# A helical minibinder against an aldose 1-epimerase family protein

A lone tryptophan stands out at this binding site, lying on a stretch of β-strands among charged side chains and proline-bearing loops. It belongs to the target, an aldose 1-epimerase family protein from Verrucomicrobiota.

Target sequence: MKFSHCEEQRDDRHLDILIDEENGLRIIVSRLGAELISLARVNEVGAWTGFVYRDNDLSVPSQGWANHATVMGYYLHRLKNGRSLYRGREIKGGNHGFLRSKTWHFVGSTIEGSGASLKYRITPQDFSPTEYPLKVSVDLTYTIDLNKVSVLFEFRNDDPELTAHVAFGLHPGFAATSFETFRLQMPPGCYRRHFSPGDYLSGETRDFDFPGGEMPFPRNELPGSCILEFVDVPLREFCYVDPPSGRWVSVDLTGVPYLTLWSDGGPFLCIEPCWGLTDHHEQRAFEDKEGIHTISPGGELRTSFGMTPQLASCD

The starting binder has 66 residues and meets the site with two helices: MRRRFRRAFRLFLRQLKRQYLKVREAIKKVLRKGSRNTKRVIRGLIEWFFLRVRFYLAEFLNRVRR

Backbone model:
Amino acid sequence: MKFSHCEEQRDDRHLDILIDEENGLRIIVSRLGAELISLARVNEVGAWTGFVYRDNDLSVPSQGWANHATVMGYYLHRLKNGRSLYRGREIKGGNHGFLRSKTWHFVGSTIEGSGASLKYRITPQDFSPTEYPLKVSVDLTYTIDLNKVSVLFEFRNDDPELTAHVAFGLHPGFAATSFETFRLQMPPGCYRRHFSPGDYLSGETRDFDFPGGEMPFPRNELPGSCILEFVDVPLREFCYVDPPSGRWVSVDLTGVPYLTLWSDGGPFLCIEPCWGLTDHHEQRAFEDKEGIHTISPGGELRTSFGMTPQLASCD
Amino acid sequence: MRRRFRRAFRLFLRQLKRQYLKVREAIKKVLRKGSRNTKRVIRGLIEWFFLRVRFYLAEFLNRVRR
Repeated sequence: MKFSHCEEQRDDRHLDILIDEENGLRIIVSRLGAELISLARVNEVGAWTGFVYRDNDLSVPSQGWANHATVMGYYLHRLKNGRSLYRGREIKGGNHGFLRSKTWHFVGSTIEGSGASLKYRITPQDFSPTEYPLKVSVDLTYTIDLNKVSVLFEFRNDDPELTAHVAFGLHPGFAATSFETFRLQMPPGCYRRHFSPGDYLSGETRDFDFPGGEMPFPRNELPGSCILEFVDVPLREFCYVDPPSGRWVSVDLTGVPYLTLWSDGGPFLCIEPCWGLTDHHEQRAFEDKEGIHTISPGGELRTSFGMTPQLASCD
Repeated sequence: MRRRFRRAFRLFLRQLKRQYLKVREAIKKVLRKGSRNTKRVIRGLIEWFFLRVRFYLAEFLNRVRR
């Protein structure tokens, strides 16, 4: 196995480029937000084909979604009215939390036999009490192993007495030729749809048994989010396909409690692994949010998901 | 040329084995639960496995062409 890591300064962005030279797999991570801005494979003519929306494009779009794969935390999606009460203290913030707006500390790269990684860190010194009032750190590790890119979240609660509460996830938009061309293959099982009119939970849910296969994707309900809970899904691996471009992405959601699907009608689908949910219309205290994760005093929370991009022949 | 083919083929077989084990464990879980949906879910998992085989075969063919 042959890996390379290099750094690039592009305009005001500090980028890390990690390449599996033998398998033709590349990731690019911006230290602003620890965001995966490129996920790419070498195509049949030796050029890089990108899999994320606006892959490796740091320009500002004139319209539509501007991101690639936003990191969300220490809450995800929305706080109602931009604020919440956490242990009686007001916290404030915009969509998807504050992790995406911070320059993460680069801990280092690791290159081992079959794999390589990039590791990033946020500590309590990187945010204010009005963003989050407890001493919780997070490490985010991107690992290439063979054809799979794993994203590992490691939270640490440095408070000796208080239980911490977090919600988090990744917001990857997978590129498509057009809004009409992508397909999502969904594994069999029992799912729960959470309805979120206006991007807040209404409390209405609907359970359904899915036999496996192509999801009858509710394109007419977008740009509204489609939030799914895995009630009983024995194998949590989804396959994104854009047939005209030959882009396939397996998304391994083992251990992930929720999935959000979203697009603004542009040529992409966000397939978002979520450890938590957006706010309810009837807002609860932060520590009482549905789906919120806890970290005991001095404890840790460690969880991940994976993406396996591939270019398929149209033969 | 022969080395690249063998390497690509070994990776393809590893991917197949990994997927087979995932599907097998999922089938075991469904069988232990037992429900009126057991047959449907197992059929879906088997069909899912063959979709994954097609995906890995496409990857293998792309590697051999490089």

All structures and changes in binding described here are computed predictions, not measurements. Each trial mutates the best design so far, called the template, and is compared with it.

## 1. R7Y

R7Y, in the binder's first helix, leaves predicted binding essentially unchanged. Arg7 lies against target Glu22 and forms a salt bridge with it, whereas tyrosine finds no lasting partner. That ion pair appears to contribute little, and the starting design remains the template.

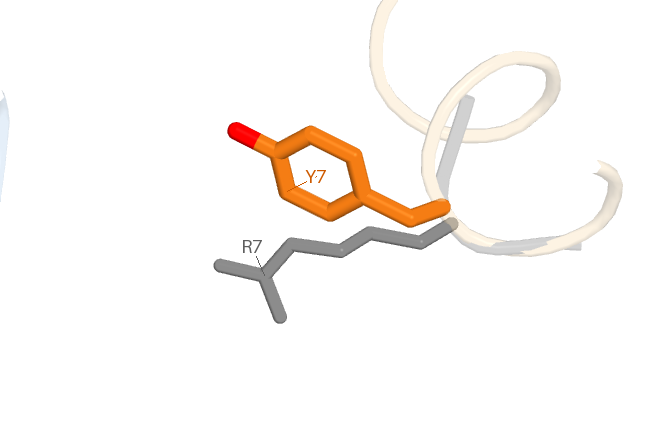
R7Y with the old binder overlaid on the new pose, the old side chain gray and the new one orange; target residues, blue in the close-ups, are too distant to appear here. Only one of the repeated predictions is pictured each time, with dashes for its possible hydrogen bonds; the text follows the consensus of the predictions, so the two can differ.

## 2. E59S

With E59S, in the second helix, the design ranks about the same in silico. Glu59 forms a salt bridge with target Arg41, hydrogen-bonds to Asn147 and touches Gln310. The shorter serine reaches only Gln310, adding a hydrogen bond there, while binder Asn62 loses its bond to the backbone of target Leu311. The charge at position 59 seems dispensable, but the mutation is not kept.

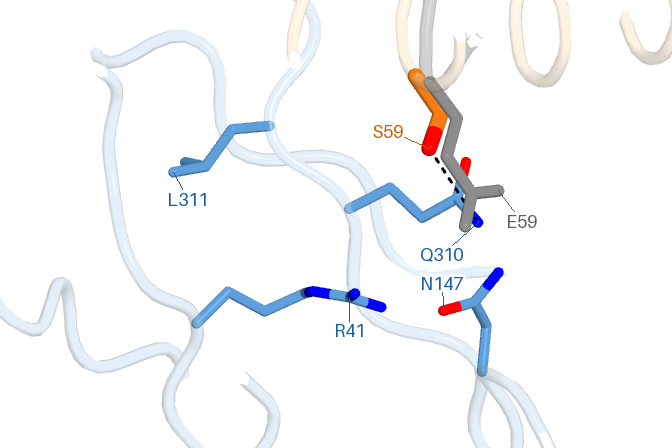
E59S beside target Arg41, Asn147, Gln310 and Leu311.

## 3. V41Y

The second-helix mutant V41Y is predicted to bind far more tightly. Valine only grazes target Pro188. Tyrosine rests on Pro188 and Gly189 and hydrogen-bonds to Asp209 and the Gly189 backbone. Binder Lys29 and Asn37 also gain contact with target Pro234 and Asp209, respectively.

Aromatic rings sit well against proline, and tyrosine carries a hydroxyl at its tip, so the gain probably combines packing with polar anchoring. V41Y enters the template.

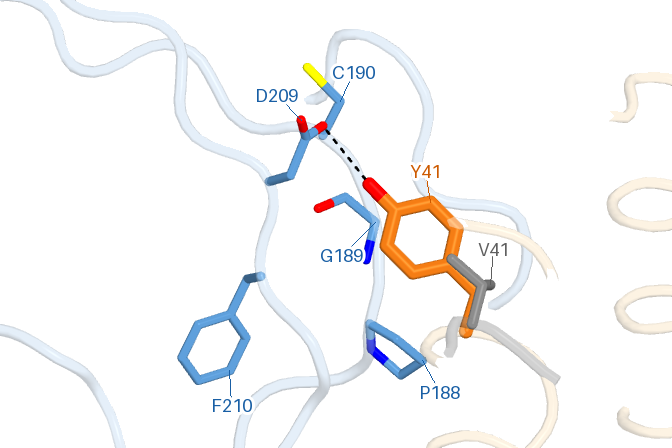
V41Y with target Pro188, Gly189 and Asp209.

## 4. A26P, L45A and R52F

Together, A26P, L45A and R52F rank far worse in silico. In the template, first-helix Ala26 meets target Pro234. On the second helix, Leu45 covers target Pro188 and Leu235, while Arg52 pairs with target Glu237 and hydrogen-bonds to Ser250.

The variant cannot be placed reliably on the target. Proline may distort the helix, alanine offers less nonpolar surface, and phenylalanine cannot form a salt bridge, but this trial does not separate those effects. None of the mutations is retained.

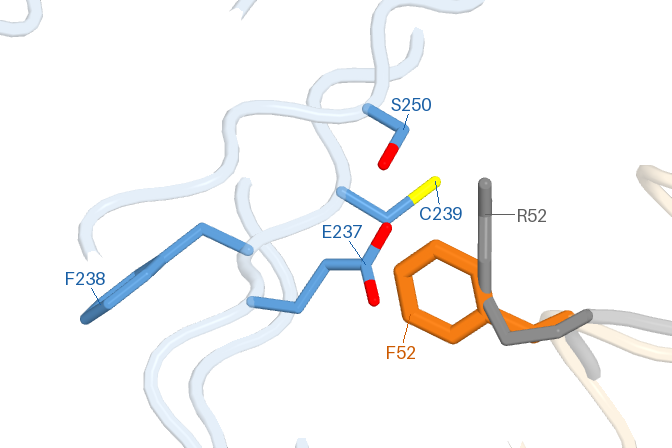
R52F near target Glu237, Phe238, Cys239 and Ser250.

## 5. A26F

Predicted binding is greatly reduced by A26F. The methyl group of binder Ala26 sits directly against target Pro234, and with phenylalanine there, no dependable binding arrangement emerges. The first helix probably passes too close to this loop to admit a ring. Ala26 stays.

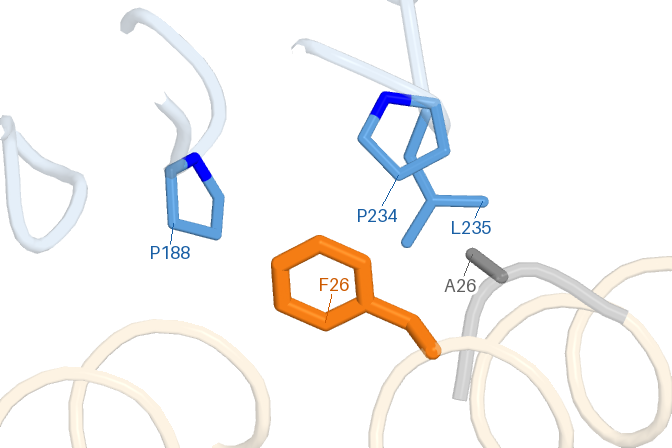
A26F alongside target Pro188, Pro234 and Leu235.

## 6. N62H

N62H, late in the second helix, outperforms the template in silico. Asparagine hydrogen-bonds to the backbone of target Leu311. Histidine instead leans on target Asn23 and hydrogen-bonds to Arg41 and the Val42 backbone. Elsewhere, binder Phe55 gains contact with target Ser250 and Gln310, while binder Val30 eases away from target Pro234.

A ring that can both donate and accept hydrogen bonds plausibly suits this polar patch. His62 is carried forward.

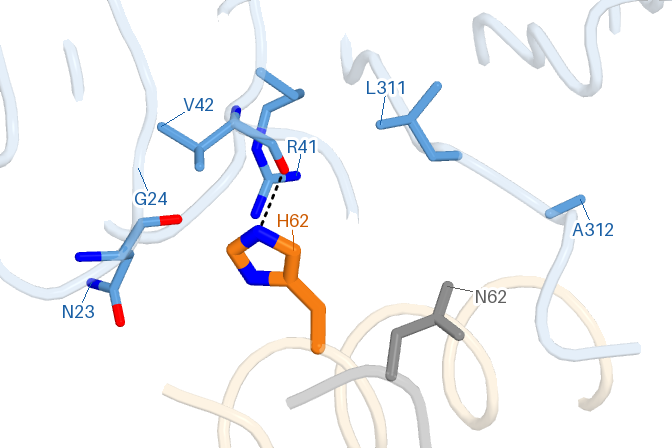
N62H among target Asn23, Arg41, Val42 and Leu311.

## 7. E59M

The E59M variant is predicted to bind more weakly. It exchanges glutamate's bonds to target Arg41 and Asn147 for contact with Gln310. Binder Leu11 also leaves target Leu146, although binder Ala26 picks up target Leu235.

Serine gives up the same bonds without penalty on an earlier template, so the likelier problem is a long nonpolar side chain in polar surroundings. The template keeps Glu59.

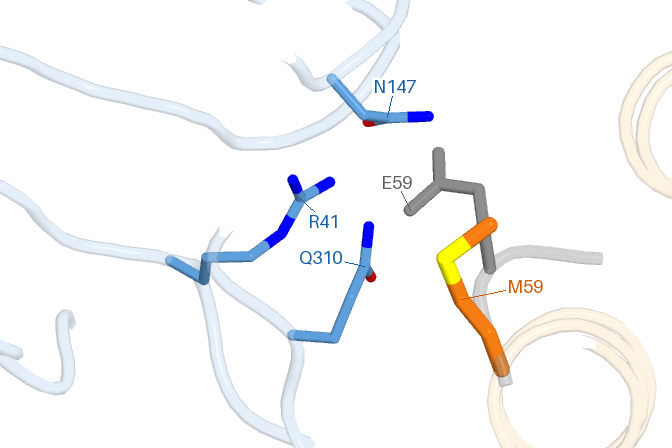
E59M with target Arg41, Asn147 and Gln310.

## 8. V30A

V30A, in the first helix, underperforms by a wide margin in silico. Val30 merely brushes target Pro234 in this template, yet the alanine variant has no trustworthy docked position. So light a contact does not explain so large a loss. Val30 is retained.

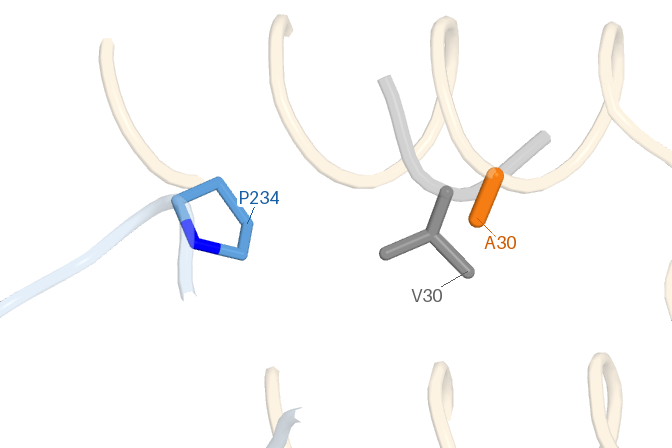
V30A next to target Pro234.

## 9. N37Q

Predicted binding is about the same after N37Q, near the start of the second helix. Asparagine both touches and hydrogen-bonds to target Asp209, while the longer glutamine keeps the contact without the bond. Binder His62 gains contact with target Asn43. The lost bond may be minor or compensated, and the template stays as it is.

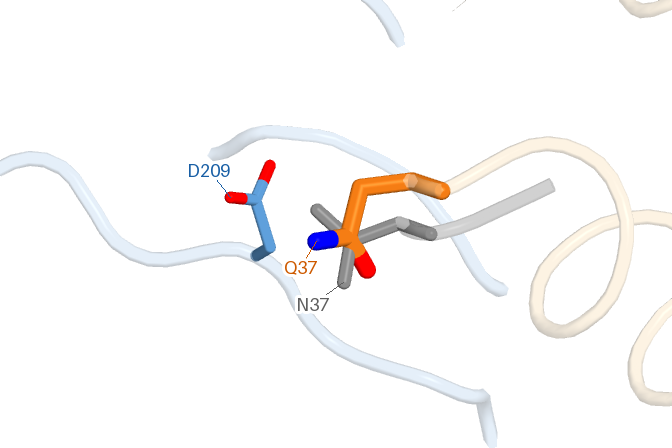
N37Q beside target Asp209.

## 10. E59F

E59F ranks worse than the template in the predictions. Phenylalanine lies across target Arg41, Asn147 and Gln310 but cannot reproduce glutamate's polar bonds. New contacts from binder Ala26 to target Leu235 and from binder Arg65 to target Ser313 do not make up the difference. As with methionine, nonpolar bulk seems ill suited here, and the mutation is dropped.

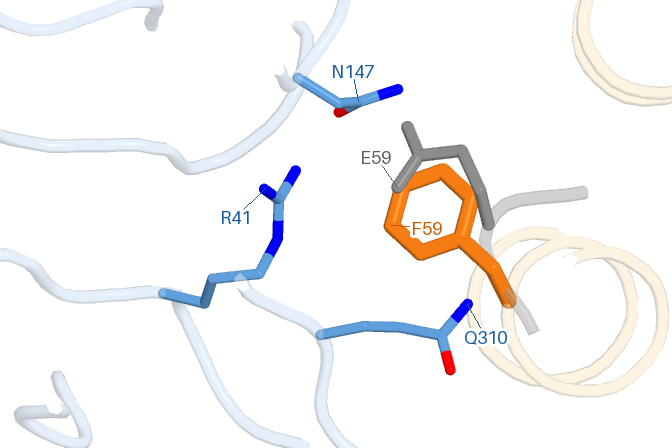
E59F among target Arg41, Asn147 and Gln310.

## 11. F55L, E59A and L61I

Combining F55L, E59A and L61I in the second helix improves predicted binding. Leu55 keeps phenylalanine's contact with target Trp248 but not those with Ser250 and Gln310. Ala59 touches target Gln310 instead of bonding to Arg41 and Asn147. Position 61 has no stable target contact before or after.

Binder Arg14, Val30 and Arg52 gain packing against target Leu146, Pro234 and Glu237, respectively. Meanwhile, binder Gln19 and His62 lose their hydrogen bonds to target Glu237 and Val42, and binder Trp48 leaves target Cys239. Smaller side chains may let the helices settle differently, but no single mutation can take the credit. All three join the template.

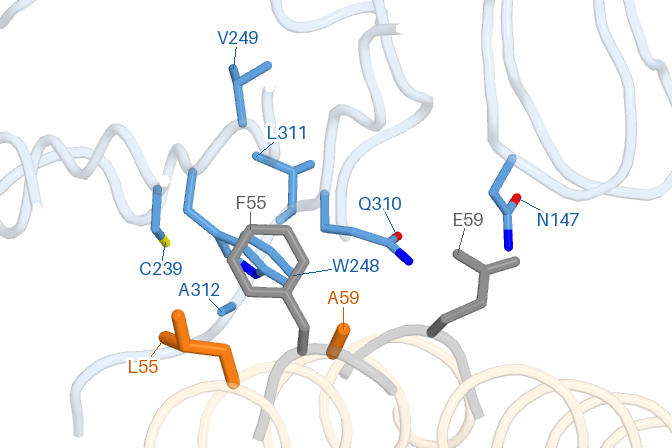
F55L and E59A near target Asn147, Trp248 and Gln310.

## 12. L11V, L45V and H62Y

A design carrying L11V, L45V and H62Y is predicted to bind far more weakly. Binder Leu11 rests on target Leu146, and binder Leu45 on target Pro188 and Leu235, but the shorter valines scarcely reach those partners. Binder His62 touches target Leu311 in this template, whereas tyrosine also spreads over Asn43, Glu44 and Ala312 and bonds to the Glu44 backbone.

The binder shifts, losing the salt bridge from Arg7 to target Glu22 and the contacts of Tyr56 and Arg66 with target Trp248 and Val42. Poorer hydrophobic packing is a plausible cause, though no mutation is tested alone. The set is discarded.

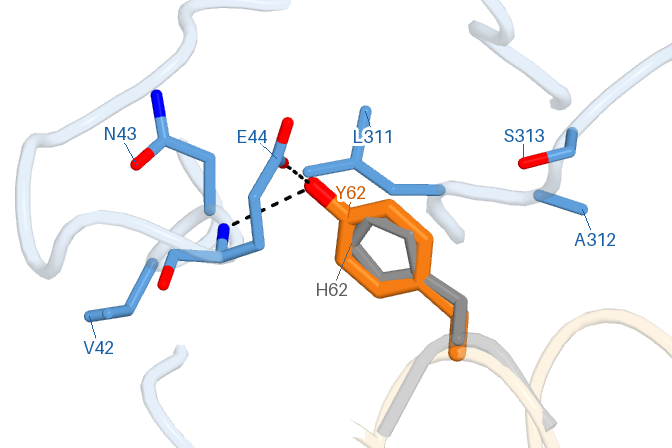
H62Y with target Asn43, Glu44, Leu311 and Ala312.

## 13. A26L

In silico, A26L ranks far worse. Alanine fits against target Pro234, while the leucine variant cannot be positioned with confidence. The parallel with phenylalanine suggests a lack of room, whether the larger group is aromatic or aliphatic. The template is unchanged.

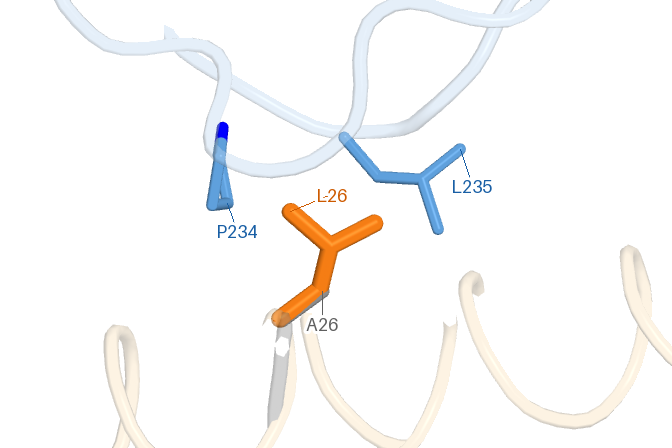
A26L overlaid on the earlier design's pose, with target Pro234 and Leu235.

## 14. L45A

On its own, L45A sharply reduces predicted binding. Leucine spans target Pro188 and Leu235. With alanine, the binder adopts a different orientation in which position 45 only skims target Ala312 and Cys314. Leu45 therefore looks like a hydrophobic anchor, consistent with both combined trials that shorten it. The mutation is not kept.

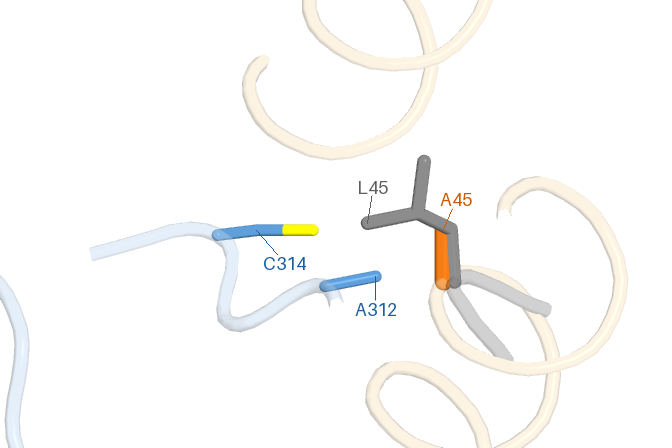
L45A with the old binder overlaid on the new pose, near target Ala312 and Cys314.

## The best design and what the target favors

The best design comes from trial 11 and carries V41Y, F55L, E59A, L61I and N62H. It is predicted to bind far more tightly than the starting design, with a confidently modelled interface.

Final sequence: MRRRFRRAFRLFLRQLKRQYLKVREAIKKVLRKGSRNTKRYIRGLIEWFFLRVRLYLAAFIHRVRR

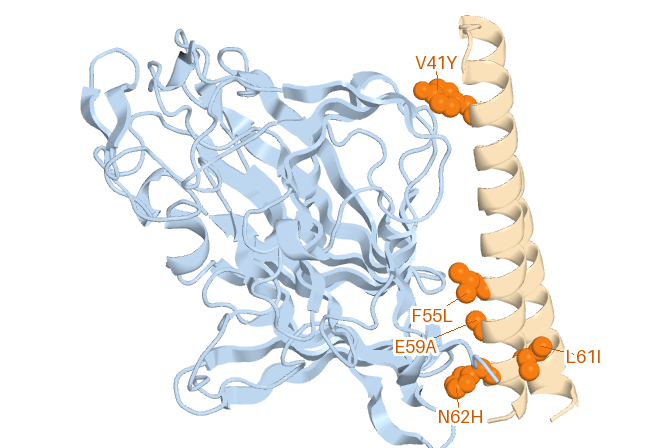
The final complex, with the target pale blue, the binder pale orange and side chains that differ from the start as orange spheres.

The predictions favor a close fit around target Pro188 and Pro234. On the binder, that means a tyrosine at 41 for packing and hydrogen bonding, a full-length leucine at 45, a small alanine at 26 and valine kept at 30.

Across the strands, binder Lys22 and Arg52 complement target Glu237, binder Trp48 lies on target Leu235 and Glu237, and binder Leu55 and Tyr56 meet target Trp248, although no trial isolates these contributions. Histidine is preferred to asparagine at binder position 62, and position 59 tolerates glutamate or a small residue.

The changes to avoid, according to the predictions, are enlarging binder residue 26, shortening 30 or 45, and placing a bulky nonpolar side chain at 59.